Client: My target is a polymerase beta nucleotidyltransferase domain-containing protein from unclassified Chloroflexota, possibly just one domain of it, and my binder is a 68-residue minibinder.

Target: MTADRDWLRRFCYNLCMELSEEQRQKLRELGEKFDLELVLLYGSRIKGTSHEGSDVDIAVFTKKPIDFRTFLSLYSALSEVLAPLEGELDLVDLRGKDPLFLYQIFANSWLLYGDPTAYNEFRAFAFRNYFDSRDIFRLEKILVHRYQEYLNKTYAR

Starting binder: QFSEKTRRLERIVRAVIEKIDDPEIRDFFRKLLRRVEHVRNPRKFLRKLLKLLYEKFPEEVEKEIRNQ

Here is the predicted structure of the unmutated complex.
Amino acid sequence: MTADRDWLRRFCYNLCMELSEEQRQKLRELGEKFDLELVLLYGSRIKGTSHEGSDVDIAVFTKKPIDFRTFLSLYSALSEVLAPLEGELDLVDLRGKDPLFLYQIFANSWLLYGDPTAYNEFRAFAFRNYFDSRDIFRLEKILVHRYQEYLNKTYAR
Amino acid sequence: QFSEKTRRLERIVRAVIEKIDDPEIRDFFRKLLRRVEHVRNPRKFLRKLLKLLYEKFPEEVEKEIRNQ
Repeated sequence: MTADRDWLRRFCYNLCMELSEEQRQKLRELGEKFDLELVLLYGSRIKGTSHEGSDVDIAVFTKKPIDFRTFLSLYSALSEVLAPLEGELDLVDLRGKDPLFLYQIFANSWLLYGDPTAYNEFRAFAFRNYFDSRDIFRLEKILVHRYQEYLNKTYAR
Repeated sequence: QFSEKTRRLERIVRAVIEKIDDPEIRDFFRKLLRRVEHVRNPRKFLRKLLKLLYEKFPEEVEKEIRNQ
């Protein structure tokens, strides 16, 4: 447990250090331009399960709701900043996501942009919200899983 | 190059994109879809693209899943 956690922290730190200072500055400028509260890395690259060509899974939390055009503009901007990581960008806006999804992201993520105090507060909120609504989320998880299985059996490998 | 399941998924994604009314959004997804020829896992990429489209255009995605 402790060794695995230390390895994950070192791996996460190294991923953050792979960005050039110019790209880190571009990420900060992007966060200010789009009024972002948080930019998080999550998914396989955090869990140590990534493969060659693994997606770059990015979650953002905006200070105010953004429309879909703005979301796509953000997608384009982040793709340019993160291009050196050589994975396809998978971008999610955390606003409006269900509590199970938020719990999963905050359980295994680390902060690329934003105030660490705000990050810890949102993470605590995501955990509390999930546990307060666990019976409802358990049903939602079952339904989402069944829908994802339907799609996987029909259209994807 | 593409399996029949992958081609079907591409047809679904393309059909949804082409029905987007906003030309700037439609052109964005057209450009993104063209990346499918260059990614290592086209089926996974198409599934993620469909998921993104589903968040905004759920009725059209469901319709095209049934039609294709």

What is the site like?

Consultant: It includes the target's helical residues Phe68, Arg69, Phe71, Leu72, Ser73, Tyr75 and Ser76, strand residues Leu89 and Asp90, and loop residues Glu52, Gly53, Asp55 and Glu88. All structures here are computed models, and the outcomes are predictions drawn from them, not measurements. The starting binder, our running best, has no reliable pose.

Client: What do Glu55Arg, Lys56Met and Ile65Leu do to it?

Consultant: The design ranks lower. The first two sit in the binder's third helix and the last in its fourth, but the placement stays uncertain, so no contact explains the drop.

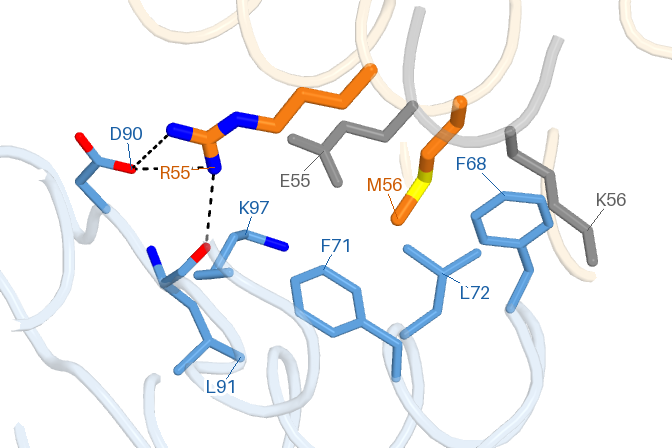
Glu55Arg and Lys56Met with target Phe68, Phe71 and Leu72, showing old side chains in gray, new ones in orange and target residues in blue. The close-ups each come from a single predicted structure, whose polar contacts are dashed; only those that persist from model to model count as bonds in the text.

Client: And Lys48Gln, in the third helix?

Consultant: That is predicted to be damaging. It removes a positive charge, which might matter near the site's acidic residues, though neither version docks clearly enough to tell.

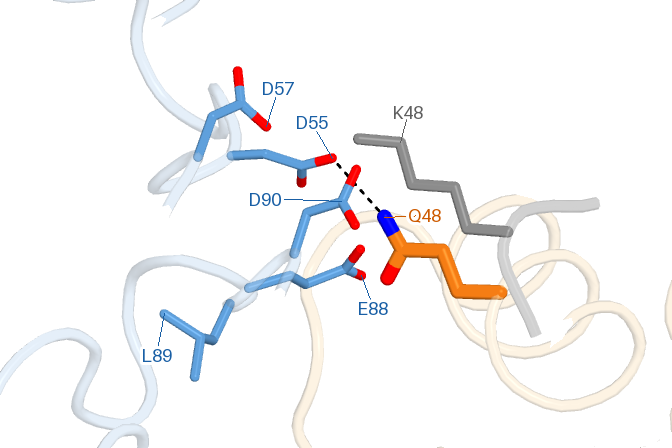
Lys48Gln with target Asp55, Glu88 and Asp90.

Client: What about Lys48Tyr instead?

Consultant: It is predicted to be tolerated, ranking about level. Where the lysine has no dependable contacts, the tyrosine rests against target Tyr75, Asp90 and Leu91 and hydrogen-bonds to the Leu91 backbone. Those contacts may offset the lost charge, but they bring no gain, so Lys48 stays.

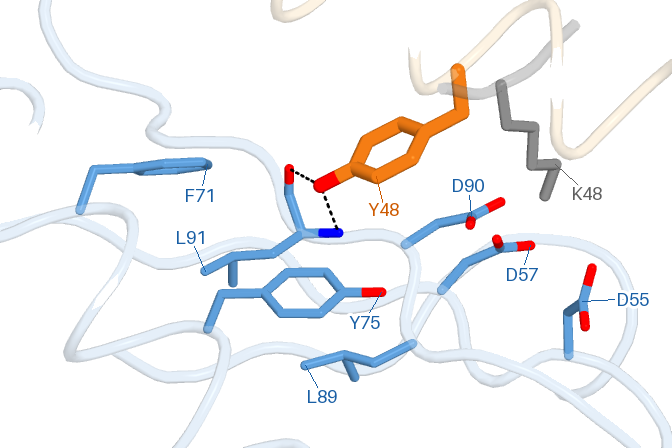
Lys48Tyr with target Tyr75, Asp90 and Leu91.

Client: How do Lys44His, Phe45Asp and Lys56Gln fare together?

Consultant: They rank lower. The third helix loses positive charge and trades an aromatic ring for an acid, but with no settled pose I cannot single out a cause.

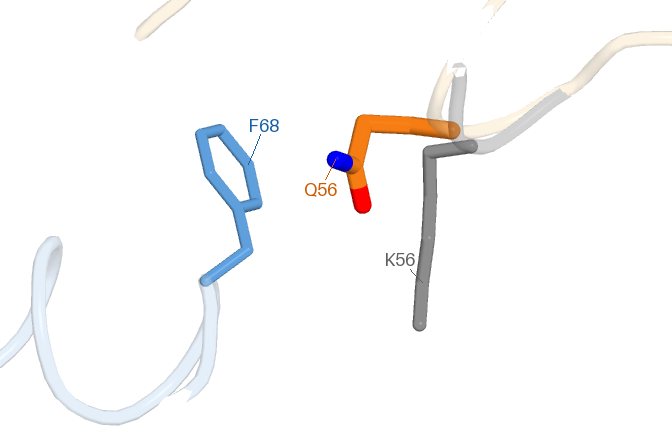
Lys56Gln with target Phe68, the old binder laid onto the new pose.

Client: Leu32Phe in the second helix, with Arg47Lys and Leu52Pro in the third?

Consultant: This combination is predicted to be damaging. Proline lacks the backbone hydrogen that a helix uses for bonding, so distortion is plausible, although the unreliable pose offers no confirmation.

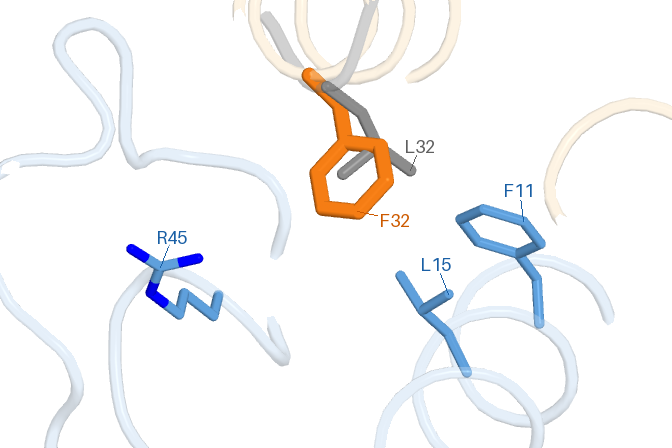
Leu32Phe with target Phe11, Leu15 and Arg45, the old binder laid onto the new pose.

Client: What happens with Lys44Gly alone?

Consultant: The design ranks lower and remains poorly placed. Glycine gives up the charge and tends to loosen helices, and either could contribute.

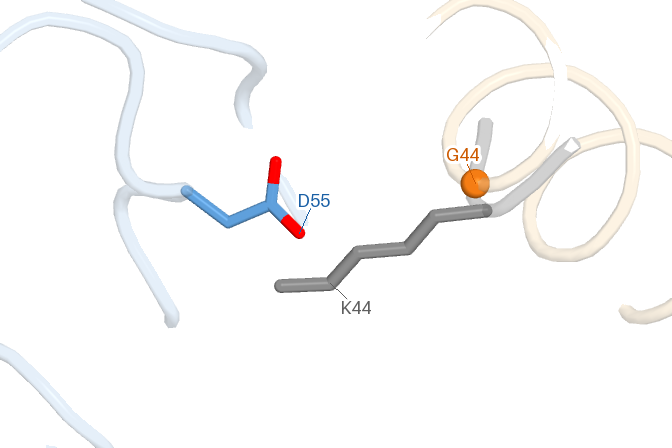
Lys44Gly with target Asp55.

Client: And Arg40Lys, in the loop before the third helix?

Consultant: The ranking is essentially unchanged. The substitution preserves the positive charge and leaves the docking unresolved, and it is not kept.

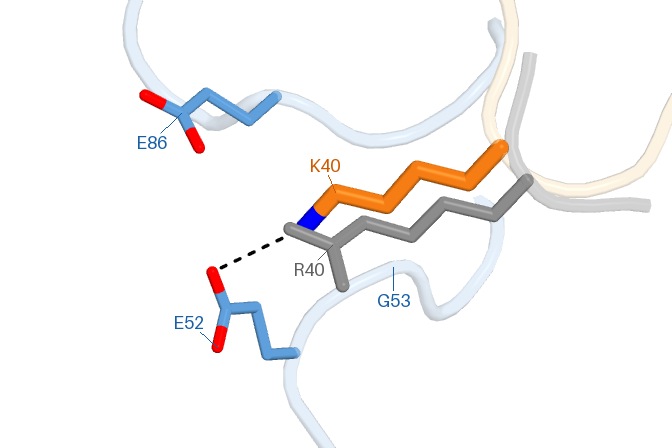
Arg40Lys with target Glu52, Gly53 and Glu86.

Client: How about Glu24Pro, Leu32Phe and Leu52Val?

Consultant: Together they rank lower. Proline enters near the start of the second helix, and valine, a weaker helix former than leucine, enters the third. There are no trustworthy contacts to separate the effects.

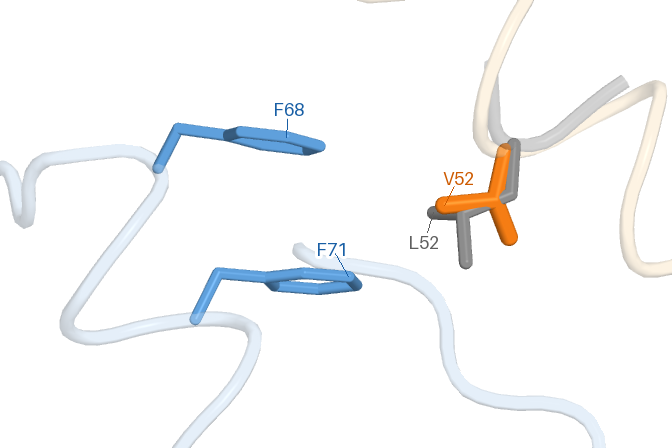
Leu52Val with target Phe68 and Phe71.

Client: Lys5Glu in the first helix, with Lys44Glu and Glu55Tyr in the third?

Consultant: The prediction is that they are damaging. The binder becomes more negative, which could be unwelcome at a site rich in acids, but that is only an inference without a firm pose.

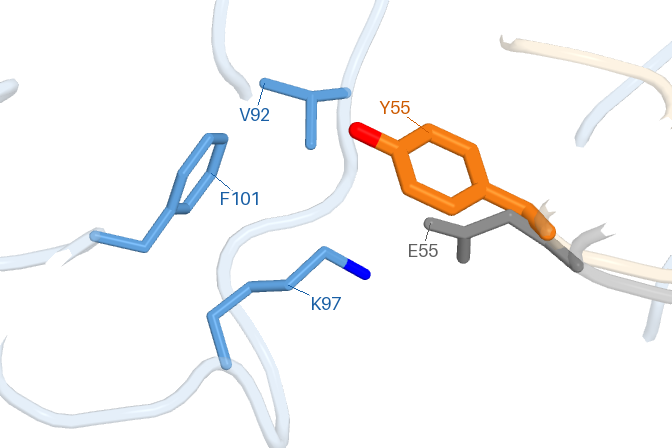
Glu55Tyr with target Val92, Lys97 and Phe101.

Client: What does Arg35Glu do in the second helix?

Consultant: It ranks lower. This charge reversal could also put the binder at odds with the target's acids, though its position on the target is again uncertain.

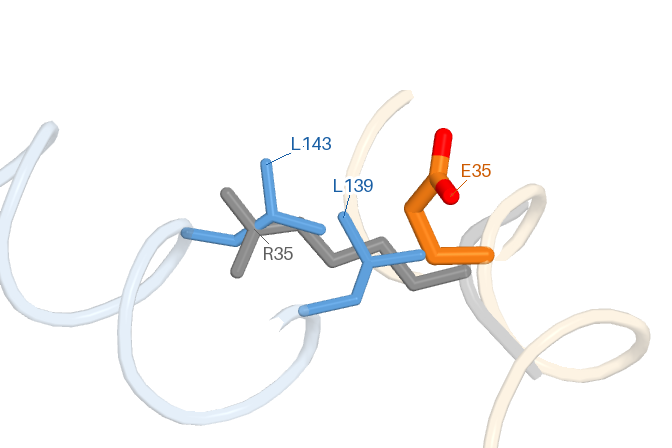
Arg35Glu with target Leu139 and Leu143, the old binder laid onto the new pose.

Client: And Glu24Phe, in that same helix?

Consultant: It ranks far higher and becomes the running best. The binder now has a defined pose, with Phe24 lying against target Arg69. Glutamate might seem the natural partner for arginine, yet it gives no dependable contact. An aromatic ring can cover arginine's long chain and flat charged end, which may help seat the helix.

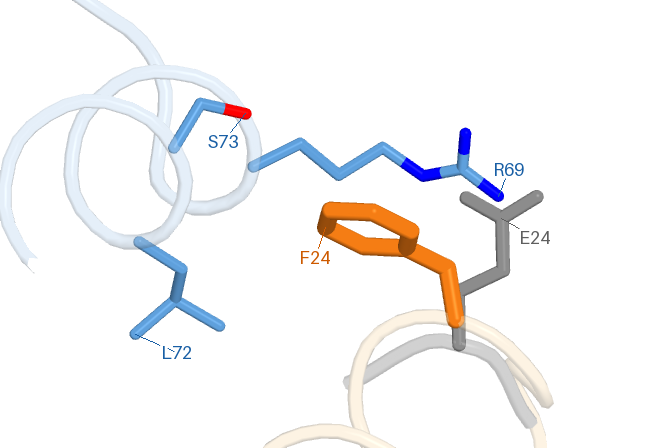
Glu24Phe with target Arg69, Leu72 and Ser73.

Client: What does Arg40Lys do on this new background?

Consultant: It is predicted to be tolerated, with no real change in rank. The arginine hydrogen-bonds to the backbone of target Glu52, whereas the lysine simply leans on that residue. That bond seems dispensable, but Arg40 stays in the running best.

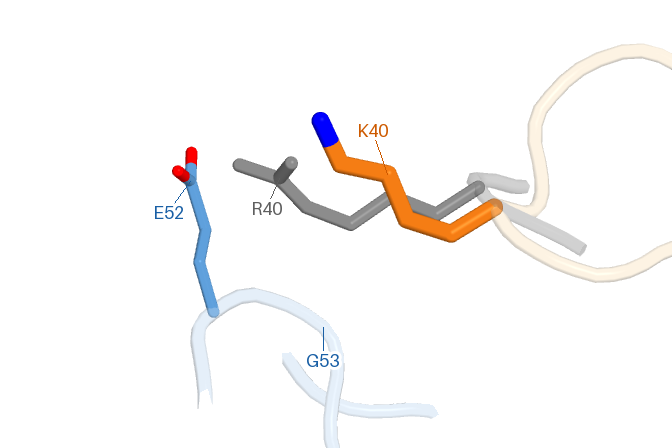
Arg40Lys with target Glu52 and Gly53.

Client: And Phe45Asp by itself?

Consultant: The design ranks far lower. Binder Phe45 sits against target Glu88, and with aspartate the pose is no longer reliable. Losing the ring's packing surface and bringing one acid up to another are both likely costs.

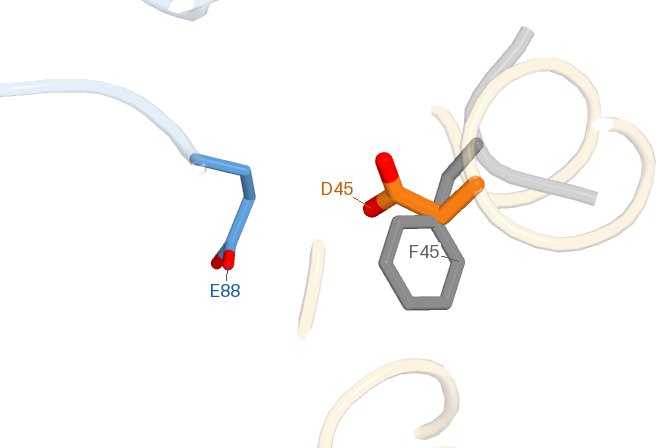
Phe45Asp with target Glu88.

Client: What about Lys44Arg, Leu52Met and Glu55Met, all in the third helix?

Consultant: They are predicted to be advantageous, and all join the running best. Arg44 keeps the lysine's salt bridge to target Asp55 and also packs against it. Binder position 52 shifts from target Phe71 to Tyr75, while Met55 reaches Phe68 and Phe71, where the glutamate has no consistent partner. Flexible, nonpolar methionines plausibly suit these aromatic rings, though the gain belongs to the set.

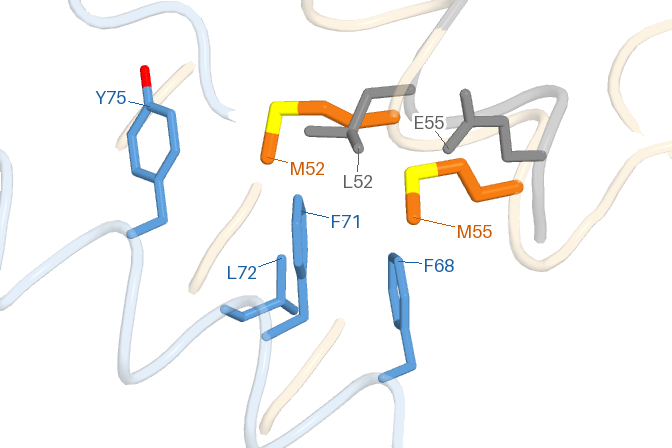
Leu52Met and Glu55Met with target Phe68, Phe71, Leu72 and Tyr75.

Client: How do Phe29Met, Arg44Lys and Met52Ala compare with that?

Consultant: They rank far lower, and the pose becomes uncertain. In the running best, Phe29 on the second helix contacts target Phe68 and Leu72, Arg44 pairs with Asp55, and Met52 covers Tyr75. Lysine can make that salt bridge too, so I suspect the reduced nonpolar packing, but no substitution is isolated here.

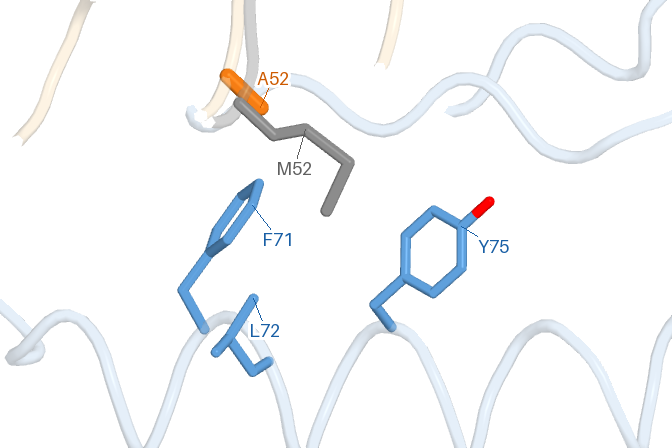
Met52Ala with target Phe71, Leu72 and Tyr75, the variant laid onto the earlier design's pose.

Client: And Leu32Gln, Arg40Lys and Lys51Arg?

Consultant: This design ranks higher and becomes the running best. Gln32 only grazes target Tyr75, which the leucine packs against. In the loop, Lys40 forms a salt bridge with target Glu52, replacing the arginine's backbone hydrogen bond and its packing on Glu52 and Gly53. On the third helix, Arg51 pairs with Asp90, where the lysine has no steady contact.

The binder's unchanged Lys48 also switches partners, leaving target Asp55 for a salt bridge with Glu88 and hydrogen bonds to Tyr75 and the Leu89 backbone. Better charge pairing may explain the gain. Arg40Lys alone is neutral on earlier backgrounds, and none of these substitutions can take individual credit.

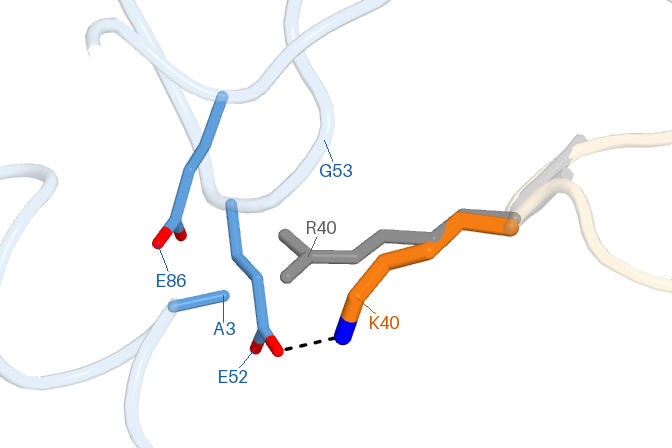
Arg40Lys with target Glu52, Gly53 and Glu86.

Client: Which design is best overall?

Consultant: That last one, which ranks far higher than the start and has a confidently predicted interface. It carries Glu24Phe, Leu32Gln, Arg40Lys, Lys44Arg, Lys51Arg, Leu52Met and Glu55Met.

Final binder: QFSEKTRRLERIVRAVIEKIDDPFIRDFFRKQLRRVEHVKNPRRFLRKLLRMLYMKFPEEVEKEIRNQ

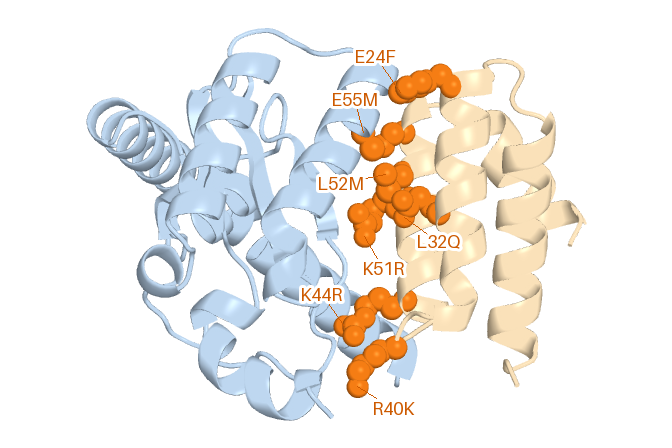
The whole final complex, with the target pale blue, the binder pale orange and side chains that differ from the start as orange spheres.

Client: So what does this target want from a binder?

Consultant: The predictions favor bulky nonpolar side chains over the target's helical patch. From the binder's second helix, Phe24 meets Arg69, the clearest single gain, while Ile25, Phe28 and Phe29 together cover Phe68, Arg69, Leu72 and Tyr75. From the third, Met52 meets Tyr75, Met55 meets Phe68 and Phe71, and Lys56 also lies against Phe68.

Beside that patch, they favor positive side chains facing the target's acids: binder Arg35 and Lys48 at Glu88, Lys40 at Glu52, and Arg51 at Asp90. Binder Phe45 supplies a ring against Glu88, and Asp22 an acid for Arg69. Arg44 is less certain, since its contact with Asp55 is not among those of the final interface.

The predictions argue against acids at binder positions 35 and 45, glycine at 44 and glutamine at 48. More tentatively, because the evidence comes from combined substitutions, they disfavor proline within the helices and smaller side chains at 29 and 52.